The starting design is a nanobody modelled against a DUF503 domain-containing protein from Eubacteriales, where it sits across a helix and a stretch of strand.

Target: MVIAAVEIKLYLPWVHSLKEKRMAVKSVLQKTQHHFHVSAAEVDYQEVQQSAAIAFAVVTCTVGQANQVLQNIMDYVQAHTQAEITNIDRVIY

Starting nanobody: DVQLVESGGGLVQPGGSLRLSCAASESIFRFLSLAWYRQGPGEQRELVAVINGRGRTRYADSVKGRFTISRDNAKNMVYLLMSNLRPEDTAVYYCNRIHGGPWGQGTQVTVSS

Modelled complex:
């Protein structure tokens, strides 16, 4: 059993309110969660107007499968948000 | 961690052009938004241009229409093409992630006749 997670830090320079930030972050978070059927959450910067950290977790049979799913998640997030990705942290258990 | 090394600076006349390069050595390079910053004499470091992993760009007002940021994900390179250079563009130029880690040594650009 392999458990894999990725944290993606986002910067949203056009956003002028927490409400606007939350809408943009929720959109990409929910789309990604539903597309891949994975656990997903906003995990930091909830009170910061132009920053967010979102995370996804998956269970797979192999490390190779885990890496491929995380790669696909990162590609999908990049394609479905205008936010700038400022950092990516991955972990496999 | 992403290591970023700047190069391509030099002395150029007003109105001239120069291309800066930033080399990276990280497998997640193609996902990261990368930026050029500059710091002039006695000034605070300022953002100049940003490019996301898919090639979308934004620029500081002071350089719009004169500077072009680009990337080559196959070579892990980011570039800054500077055209119509002015004396106020004189600075040390740095490449980094948005809200990124430690600054490199940068590359000096001097615009003087």
């Amino acid at each position: 059993m392999v458990i894999a997670a990725v944290e993606i830090k986002l910067y949203l320079p056009w956003v002028h309110s927490l409400k606007e930030k939350r809408m943009a972050v929720k959109s990409v978070l929910q789309k990604t969660q539903h597309h891949f059927h994975v656990s997903a959450a906003e995990v930091d910067y909830q009170e910061v107007q132009q920053s967010a950290a979102i995370a996804f977790a998956v269970v797979t049979c192999t490390v190779g499968q885990a890496n491929q799913v995380l790669q696909n998640i990162m590609d999908y997030v990049q394609a479905h948000t205008q936010a700038e990705i400022t950092n990516i942290d991955r972990v496999i258990y | 961690d992403v290591q970023l090394v700047e190069s391509g600076g030099g002395l150029v006349q007003p109105g001239g052009s120069l291309r800066l390069s930033c080399a990276a050595s990280e497998s997640i390079f193609r996902f990261l938004s990368l930026a050029w910053y500059r710091q002039g004499p006695g000034e605070q470091r300022e953002l100049v241009a940003v490019i996301n992993g898919r090639g979308r760009t934004r620029y500081a007002d002071s350089v719009k229409g004169r500077f072009t940021i680009s990337r080559d994900n196959a070579k892990n390179m980011v570039y800054l093409l500077m055209s119509n250079l002015r004396p106020e563009d004189t600075a040390v130029y740095y490449c980094n992630r948005i809200h990124g880690g430690p600054w490199g040594q940068g590359t000096q650009v001097t615009v003087s006749s």

Numbering runs sequentially along each chain, not by an antibody scheme. In CDR1, R30 forms a salt bridge with D75 on the target's helix, F31 lies between that helix and target I88, and S33 pairs backbone to backbone with target I85. CDR2 reaches target Q78, Q82 and E84 through R54, R56 and R58, while CDR3 meets target Y11, T86 and N87. Every structure and outcome here comes from computational prediction, not measurement.

## Trial 1: positions 28, 31 and 54

With I28->V, F31->L and R54->K, predicted binding is reduced. V28 rests more firmly on target I88, but leucine loses the ring's contacts with target Q71 and D75, and lysine no longer reaches target A79. Thinner coverage of the helix may be the cost. The starting sequence remains the working design.

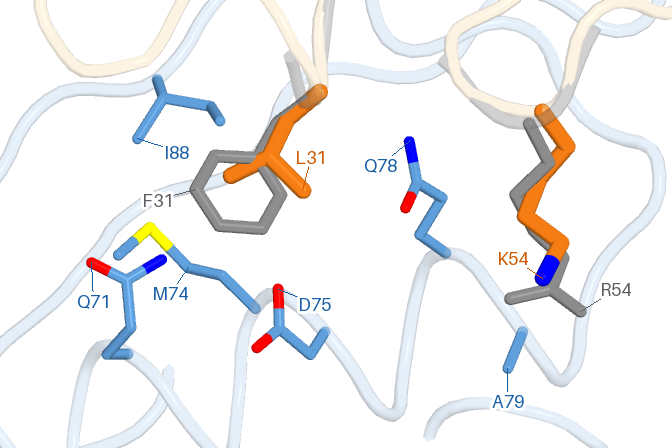
F31->L and R54->K near target D75, Q78 and A79, with old side chains gray, new ones orange and target residues blue. Here and below, any dashes link polar atoms that lie close in one sampled model; the text follows the consensus of the predictions, so the two can differ.

## Trial 2: positions 31 and 33

F31->Y and S33->A improve the modelled interface. Tyrosine keeps a ring against target M74 and I88 and adds a hydrogen bond to target D75, suiting a site that is greasy with a charged rim. Alanine preserves the pairing with target I85, which needs no serine hydroxyl. The new bond is a plausible source of the gain, and both mutations are kept.

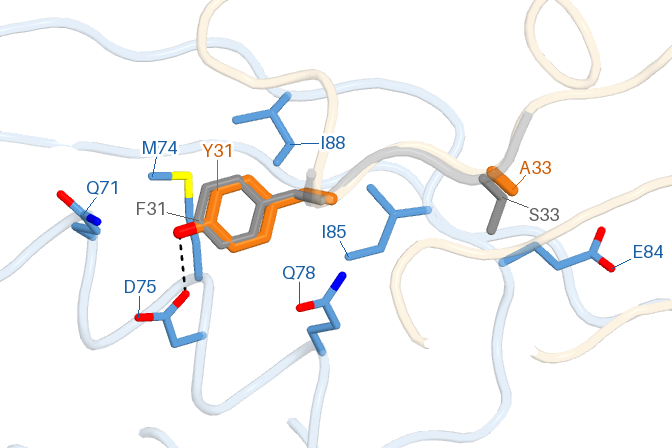
F31->Y and S33->A with target M74, D75, I85 and I88.

## Trial 3: positions 58 and 98

The model makes the nanobody much less likely to bind after R58->F and I98->M. Phenylalanine cannot replace the salt bridge to target E84, and methionine loses steady contact with target Y11 and T86. The binder's A33 also loses its backbone pairing, suggesting that the disturbance spreads along the strand. Neither mutation is kept.

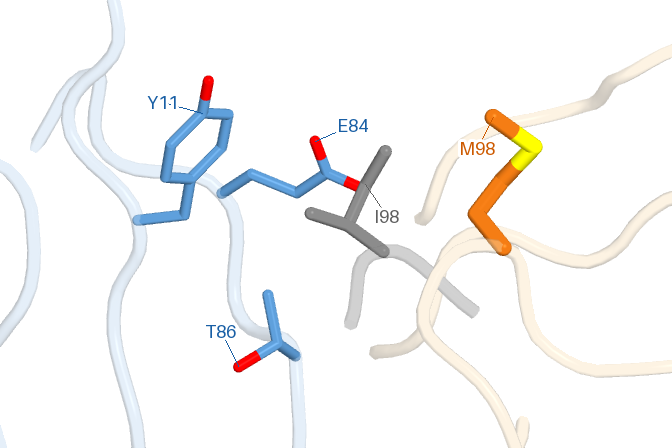
I98->M beside target Y11, E84 and T86.

## Trial 4: positions 52 and 56

N52->L with R56->N is predicted to impair binding. Leucine gains contact with target E84, but the hydrogen bond from position 56 to target Q82 disappears, probably because asparagine lacks arginine's reach. The working design stands.

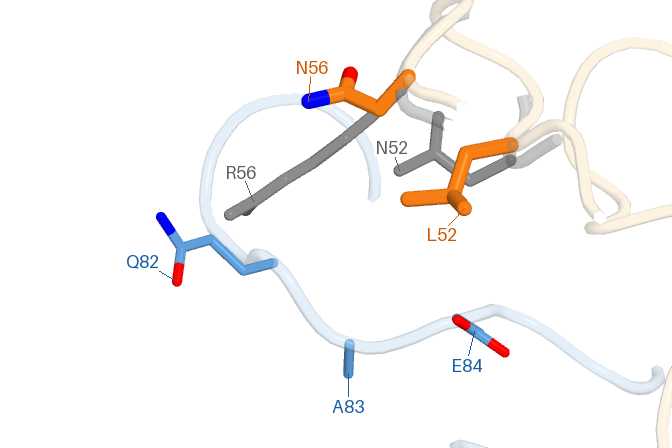
N52->L and R56->N near target Q82, A83 and E84.

## Trial 5: positions 31 and 98

After Y31->I and I98->G, the modelled interface deteriorates sharply. Isoleucine finds the hydrophobic target residues M74, I85 and I88 but gives up D75 and Q78. Glycine, having no side chain, leaves target Y11 and only grazes T86. Either loss could matter, and both mutations are dropped.

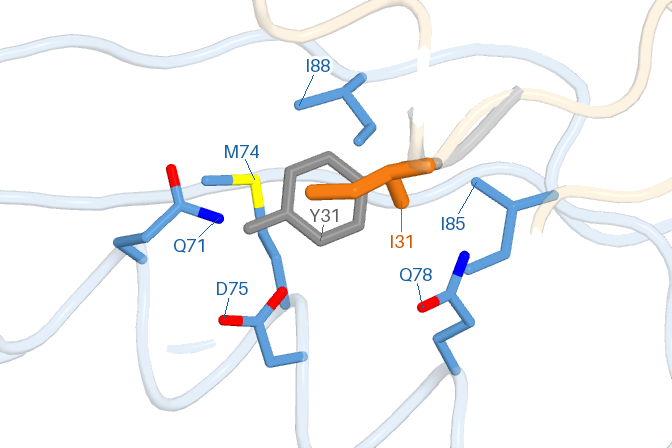
Y31->I among target M74, D75, Q78, I85 and I88.

## Trial 6: positions 31, 32 and 33

Predicted binding is greatly reduced by Y31->F, L32->N and A33->V. Removing the tyrosine hydroxyl removes its bond to target D75. N32 trades contact with target N87 for I88 and a bond to the T86 backbone, while V33 stays paired but leaves target E84. The binder's E26 and S27 gain polar contacts as R30 loses its bond to target Q78, hinting at a shifted loop. The set is discarded.

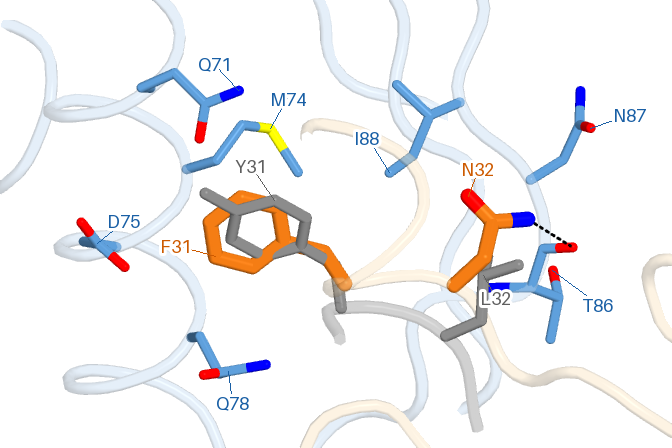
Y31->F and L32->N with target D75, T86, N87 and I88.

## Trial 7: positions 28 and 54

I28->L together with R54->L improves predicted binding. Where isoleucine touches just target I88, L28 also reaches M74 and R90, perhaps because branching farther from the backbone fits this patch better. L54 stays against target Q78 and gives up A79, so that contact seems dispensable. Both leucines join the working design.

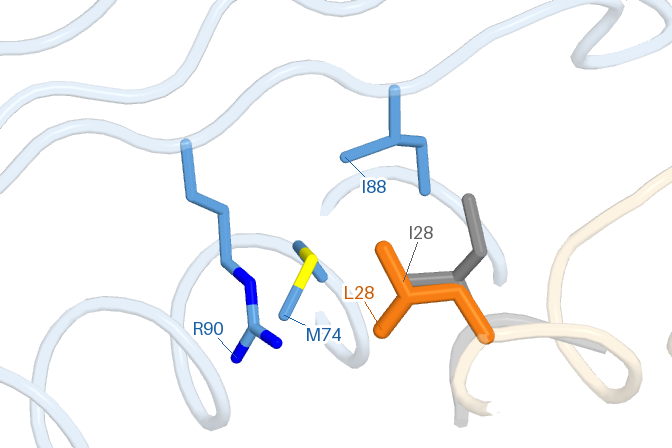
I28->L against target M74, I88 and R90.

## Trial 8: positions 28 and 31

L28->W and Y31->R leave the design far less likely to bind, by the model. Tryptophan adds target Q71 to leucine's contacts, and arginine makes a salt bridge with target D75. Those contacts do not explain the result, although the binder's R30 loses its backbone bond to target Q78, possibly through crowding. Neither is carried forward.

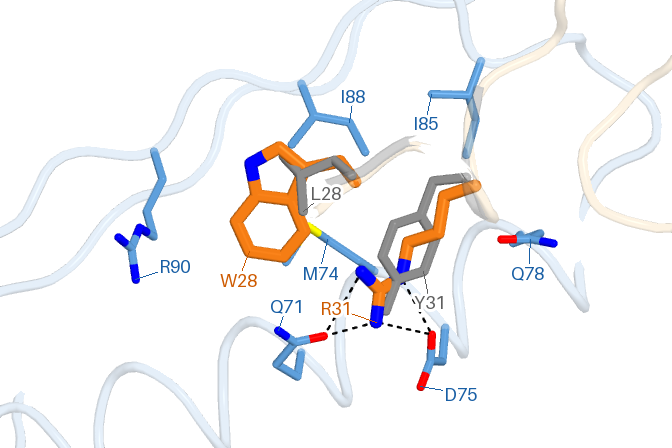
L28->W and Y31->R near target Q71, M74, D75 and I88.

## Trial 9: positions 53 and 97

G53->D and R97->H are predicted to impair binding severely, and the model cannot place the nanobody reliably. In the working design, G53 just brushes target Q78, and R97 hydrogen-bonds to target N87 and the T86 backbone. Aspartate may be an awkward fit, or histidine too short. Both are set aside.

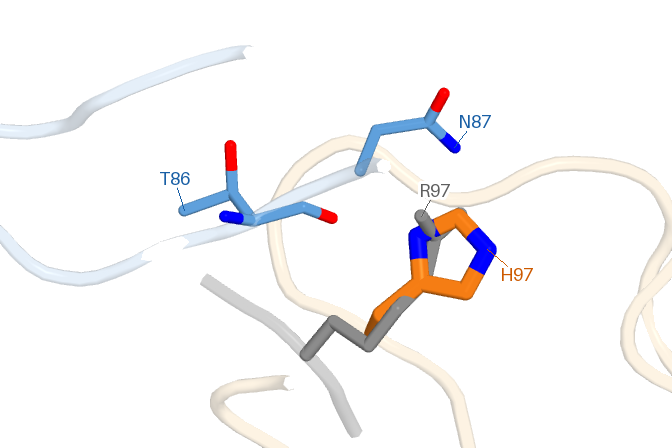
R97->H with target T86 and N87.

## Trial 10: positions 50, 54 and 98

The modelled interface deteriorates markedly with V50->A, L54->W and I98->L. Tryptophan extends from target Q78 across T81 to E84, while A50 loses a faint contact with E84 and L98 keeps target Y11 but not T86. CDR1 loses contacts with target M74, Q78 and E84, so the large ring may be displacing it. The working design stays as it is.

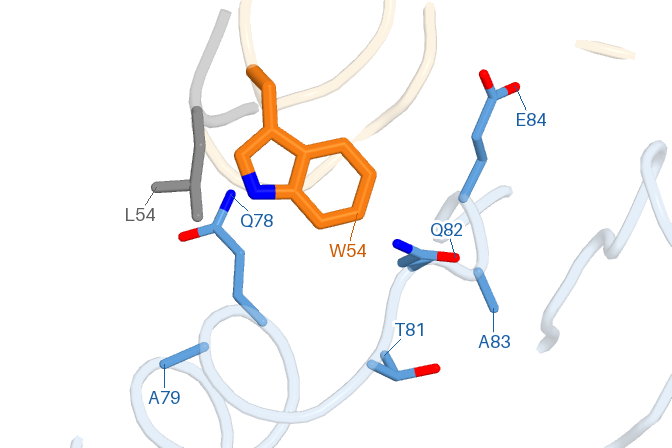
L54->W beside target Q78, T81, Q82, A83 and E84.

## Trial 11: positions 32, 34 and 98

With L32->Y, L34->M and I98->L, the design is more likely to bind, by the model. L32 touches only target N87, whereas tyrosine lies along the strand from I85 to I88 and hydrogen-bonds to the I88 backbone. L98 adds target E84 to Y11 and T86, so its fit evidently depends on its neighbours. Position 34 has no steady target contact either way. Tyrosine looks the likeliest contributor, though it is not tested alone, and all three are kept.

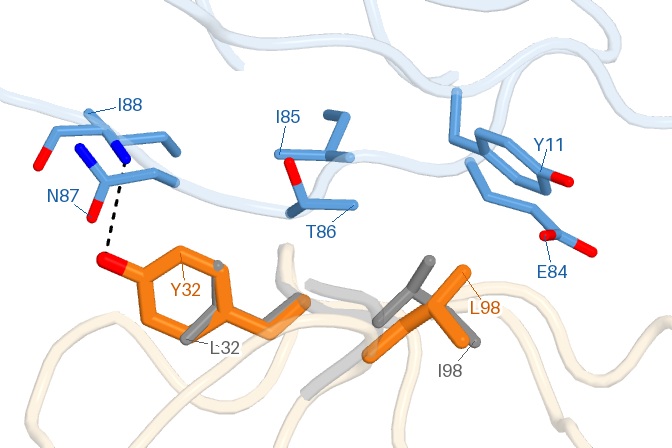
L32->Y and I98->L with target Y11 and E84 through I88.

## Trial 12: positions 50 and 56

Predicted binding is reduced when V50->Y accompanies R56->S. Serine drops the bond to target Q82. Y50 presses against target E84, which gains a bond from the binder's N52 but loses its salt bridge with R58, apparently a poor exchange. Neither mutation stays.

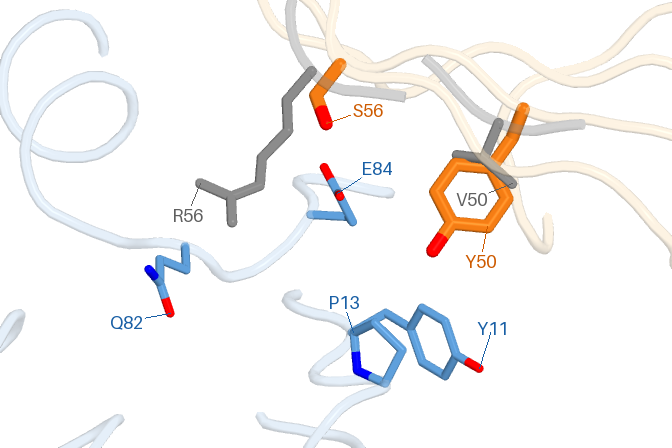
V50->Y and R56->S near target P13, Q82 and E84.

## Trial 13: positions 32 and 54

Y32->D with L54->H greatly reduces predicted binding, leaving no dependable model of the complex. Aspartate replaces a ring that covers target I85 to I88 with a short, charged group that would be costly to bury. That is a likely cause, but histidine in place of the leucine against target Q78 may contribute. Both are rejected.

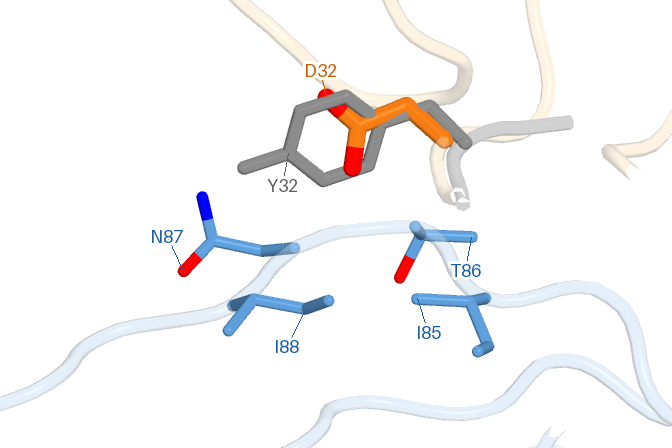
Y32->D with target I85, T86, N87 and I88.

## Trial 14: positions 31 and 33

Y31->W and A33->L make the modelled interface deteriorate badly. Tryptophan retains tyrosine's contacts, including a hydrogen bond to target D75, and adds Q71. L33 still touches target E84 but loses the backbone pairing with I85, and the binder's L28, R58 and L98 each lose contact area. Added bulk may be holding the chains apart. The working design is retained.

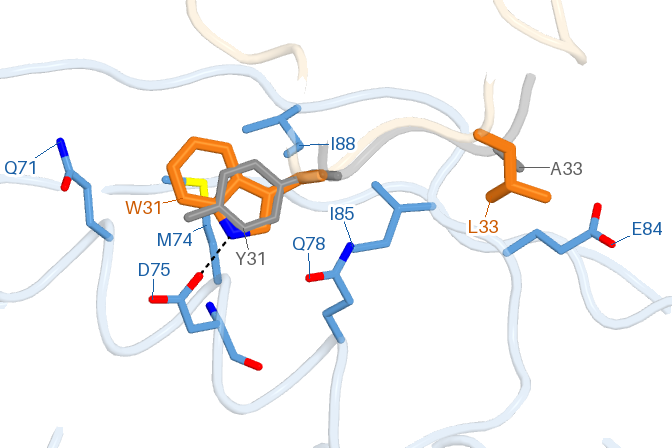
Y31->W and A33->L with target Q71, D75, E84 and I85.

## Trial 15: positions 32 and 99

By the model, Y32->N plus H99->Q makes binding much less likely. Asparagine only skims target I85 to I88 and lacks the bond to the I88 backbone, while glutamine meets target Y11 as histidine does. The contacts therefore point toward the missing tyrosine, and the pair is dropped.

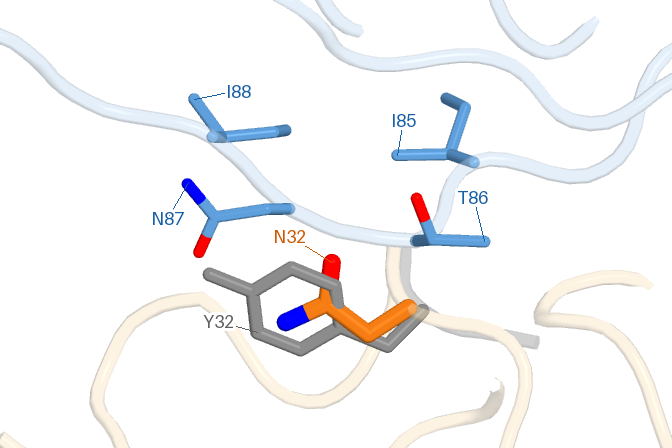
Y32->N along target I85, T86, N87 and I88.

## Trial 16: positions 31 and 33

Y31->N and A33->K are predicted to impair binding heavily, with no reliable docking emerging. Asparagine is probably too small and polar to replace the ring against target M74 and I88. Lysine might complement target E84 in charge, but it puts a long side chain where the backbones must meet. Neither is adopted.

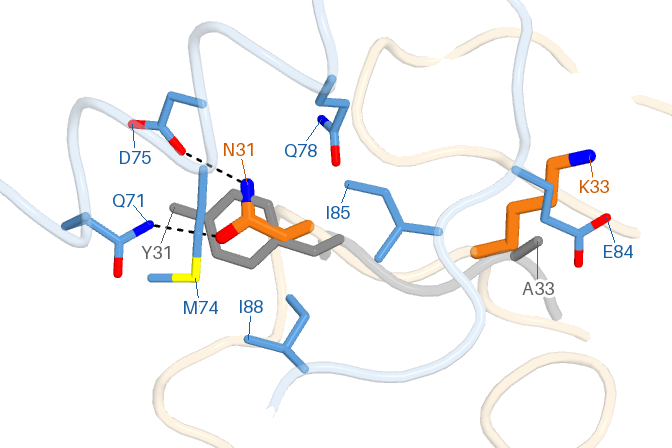
Y31->N and A33->K near target M74, E84, I85 and I88.

## Trial 17: positions 30, 33 and 56

Predicted binding is strongly reduced with R30->K, A33->V and R56->G. Lysine keeps the interactions with target D75 and Q78, and valine stays paired with target I85, now touching it with more of its surface. Glycine forfeits the bond to target Q82, while the binder's Y32 loses target I85 and R97 loses the T86 backbone. Valine may be nudging the strand contacts apart. These mutations are not kept.

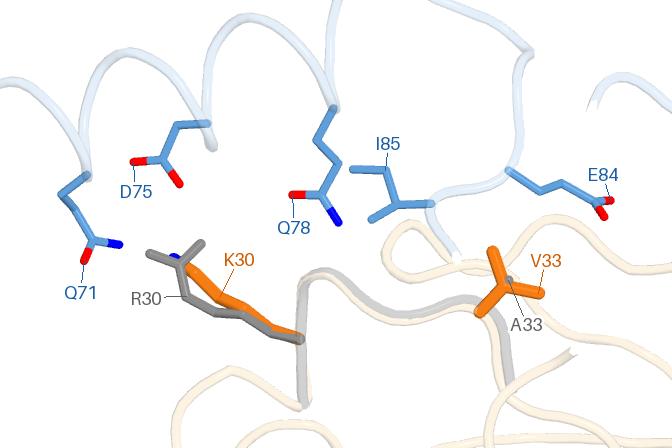
R30->K and A33->V with target D75, Q78, E84 and I85.

## What the target wants

The best design comes from trial 11 and carries I28->L, F31->Y, L32->Y, S33->A, L34->M, R54->L and I98->L. Its predicted binding is much improved over the start, with a confidently modelled interface.

Final nanobody: DVQLVESGGGLVQPGGSLRLSCAASESLFRYYAMAWYRQGPGEQRELVAVINGLGRTRYADSVKGRFTISRDNAKNMVYLLMSNLRPEDTAVYYCNRLHGGPWGQGTQVTVSS

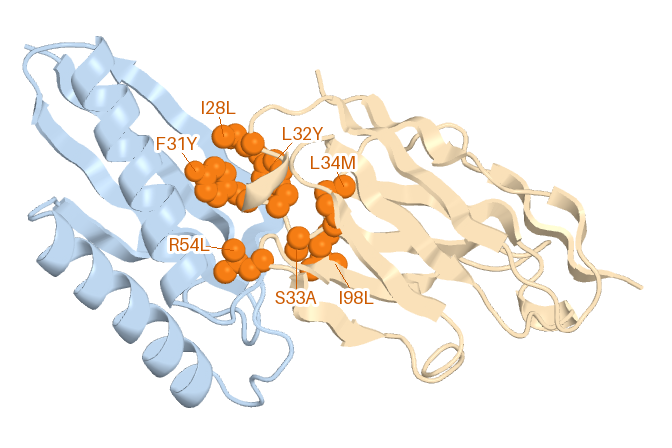
The final complex, with the target pale blue, the binder pale orange and side chains that differ from the start as orange spheres.

Because mutations come in groups, single-position preferences are inferences. The predictions favor an interface centred on CDR1: leucine at 28 against target M74 and I88, a positive charge at 30 for target D75, and tyrosines at 31 and 32 that each combine ring contact with a hydrogen bond. Position 33 does best small, with its backbone paired to target I85.

Around that core, they favor leucine at 54 against target Q78, and arginines at 56, 58 and 97 reaching target Q82, E84 and T86/N87, respectively. A branched hydrophobic residue at 98 covers target Y11 and T86, with H99 also against Y11.

They disfavor designs that enlarge position 33, put small polar residues at 31 or 32, shorten the arginine at 56, or place tryptophan at 28 or 54. Extra contacts do not appear to pay when they disturb the backbone hydrogen bonds to the target's helix and strand.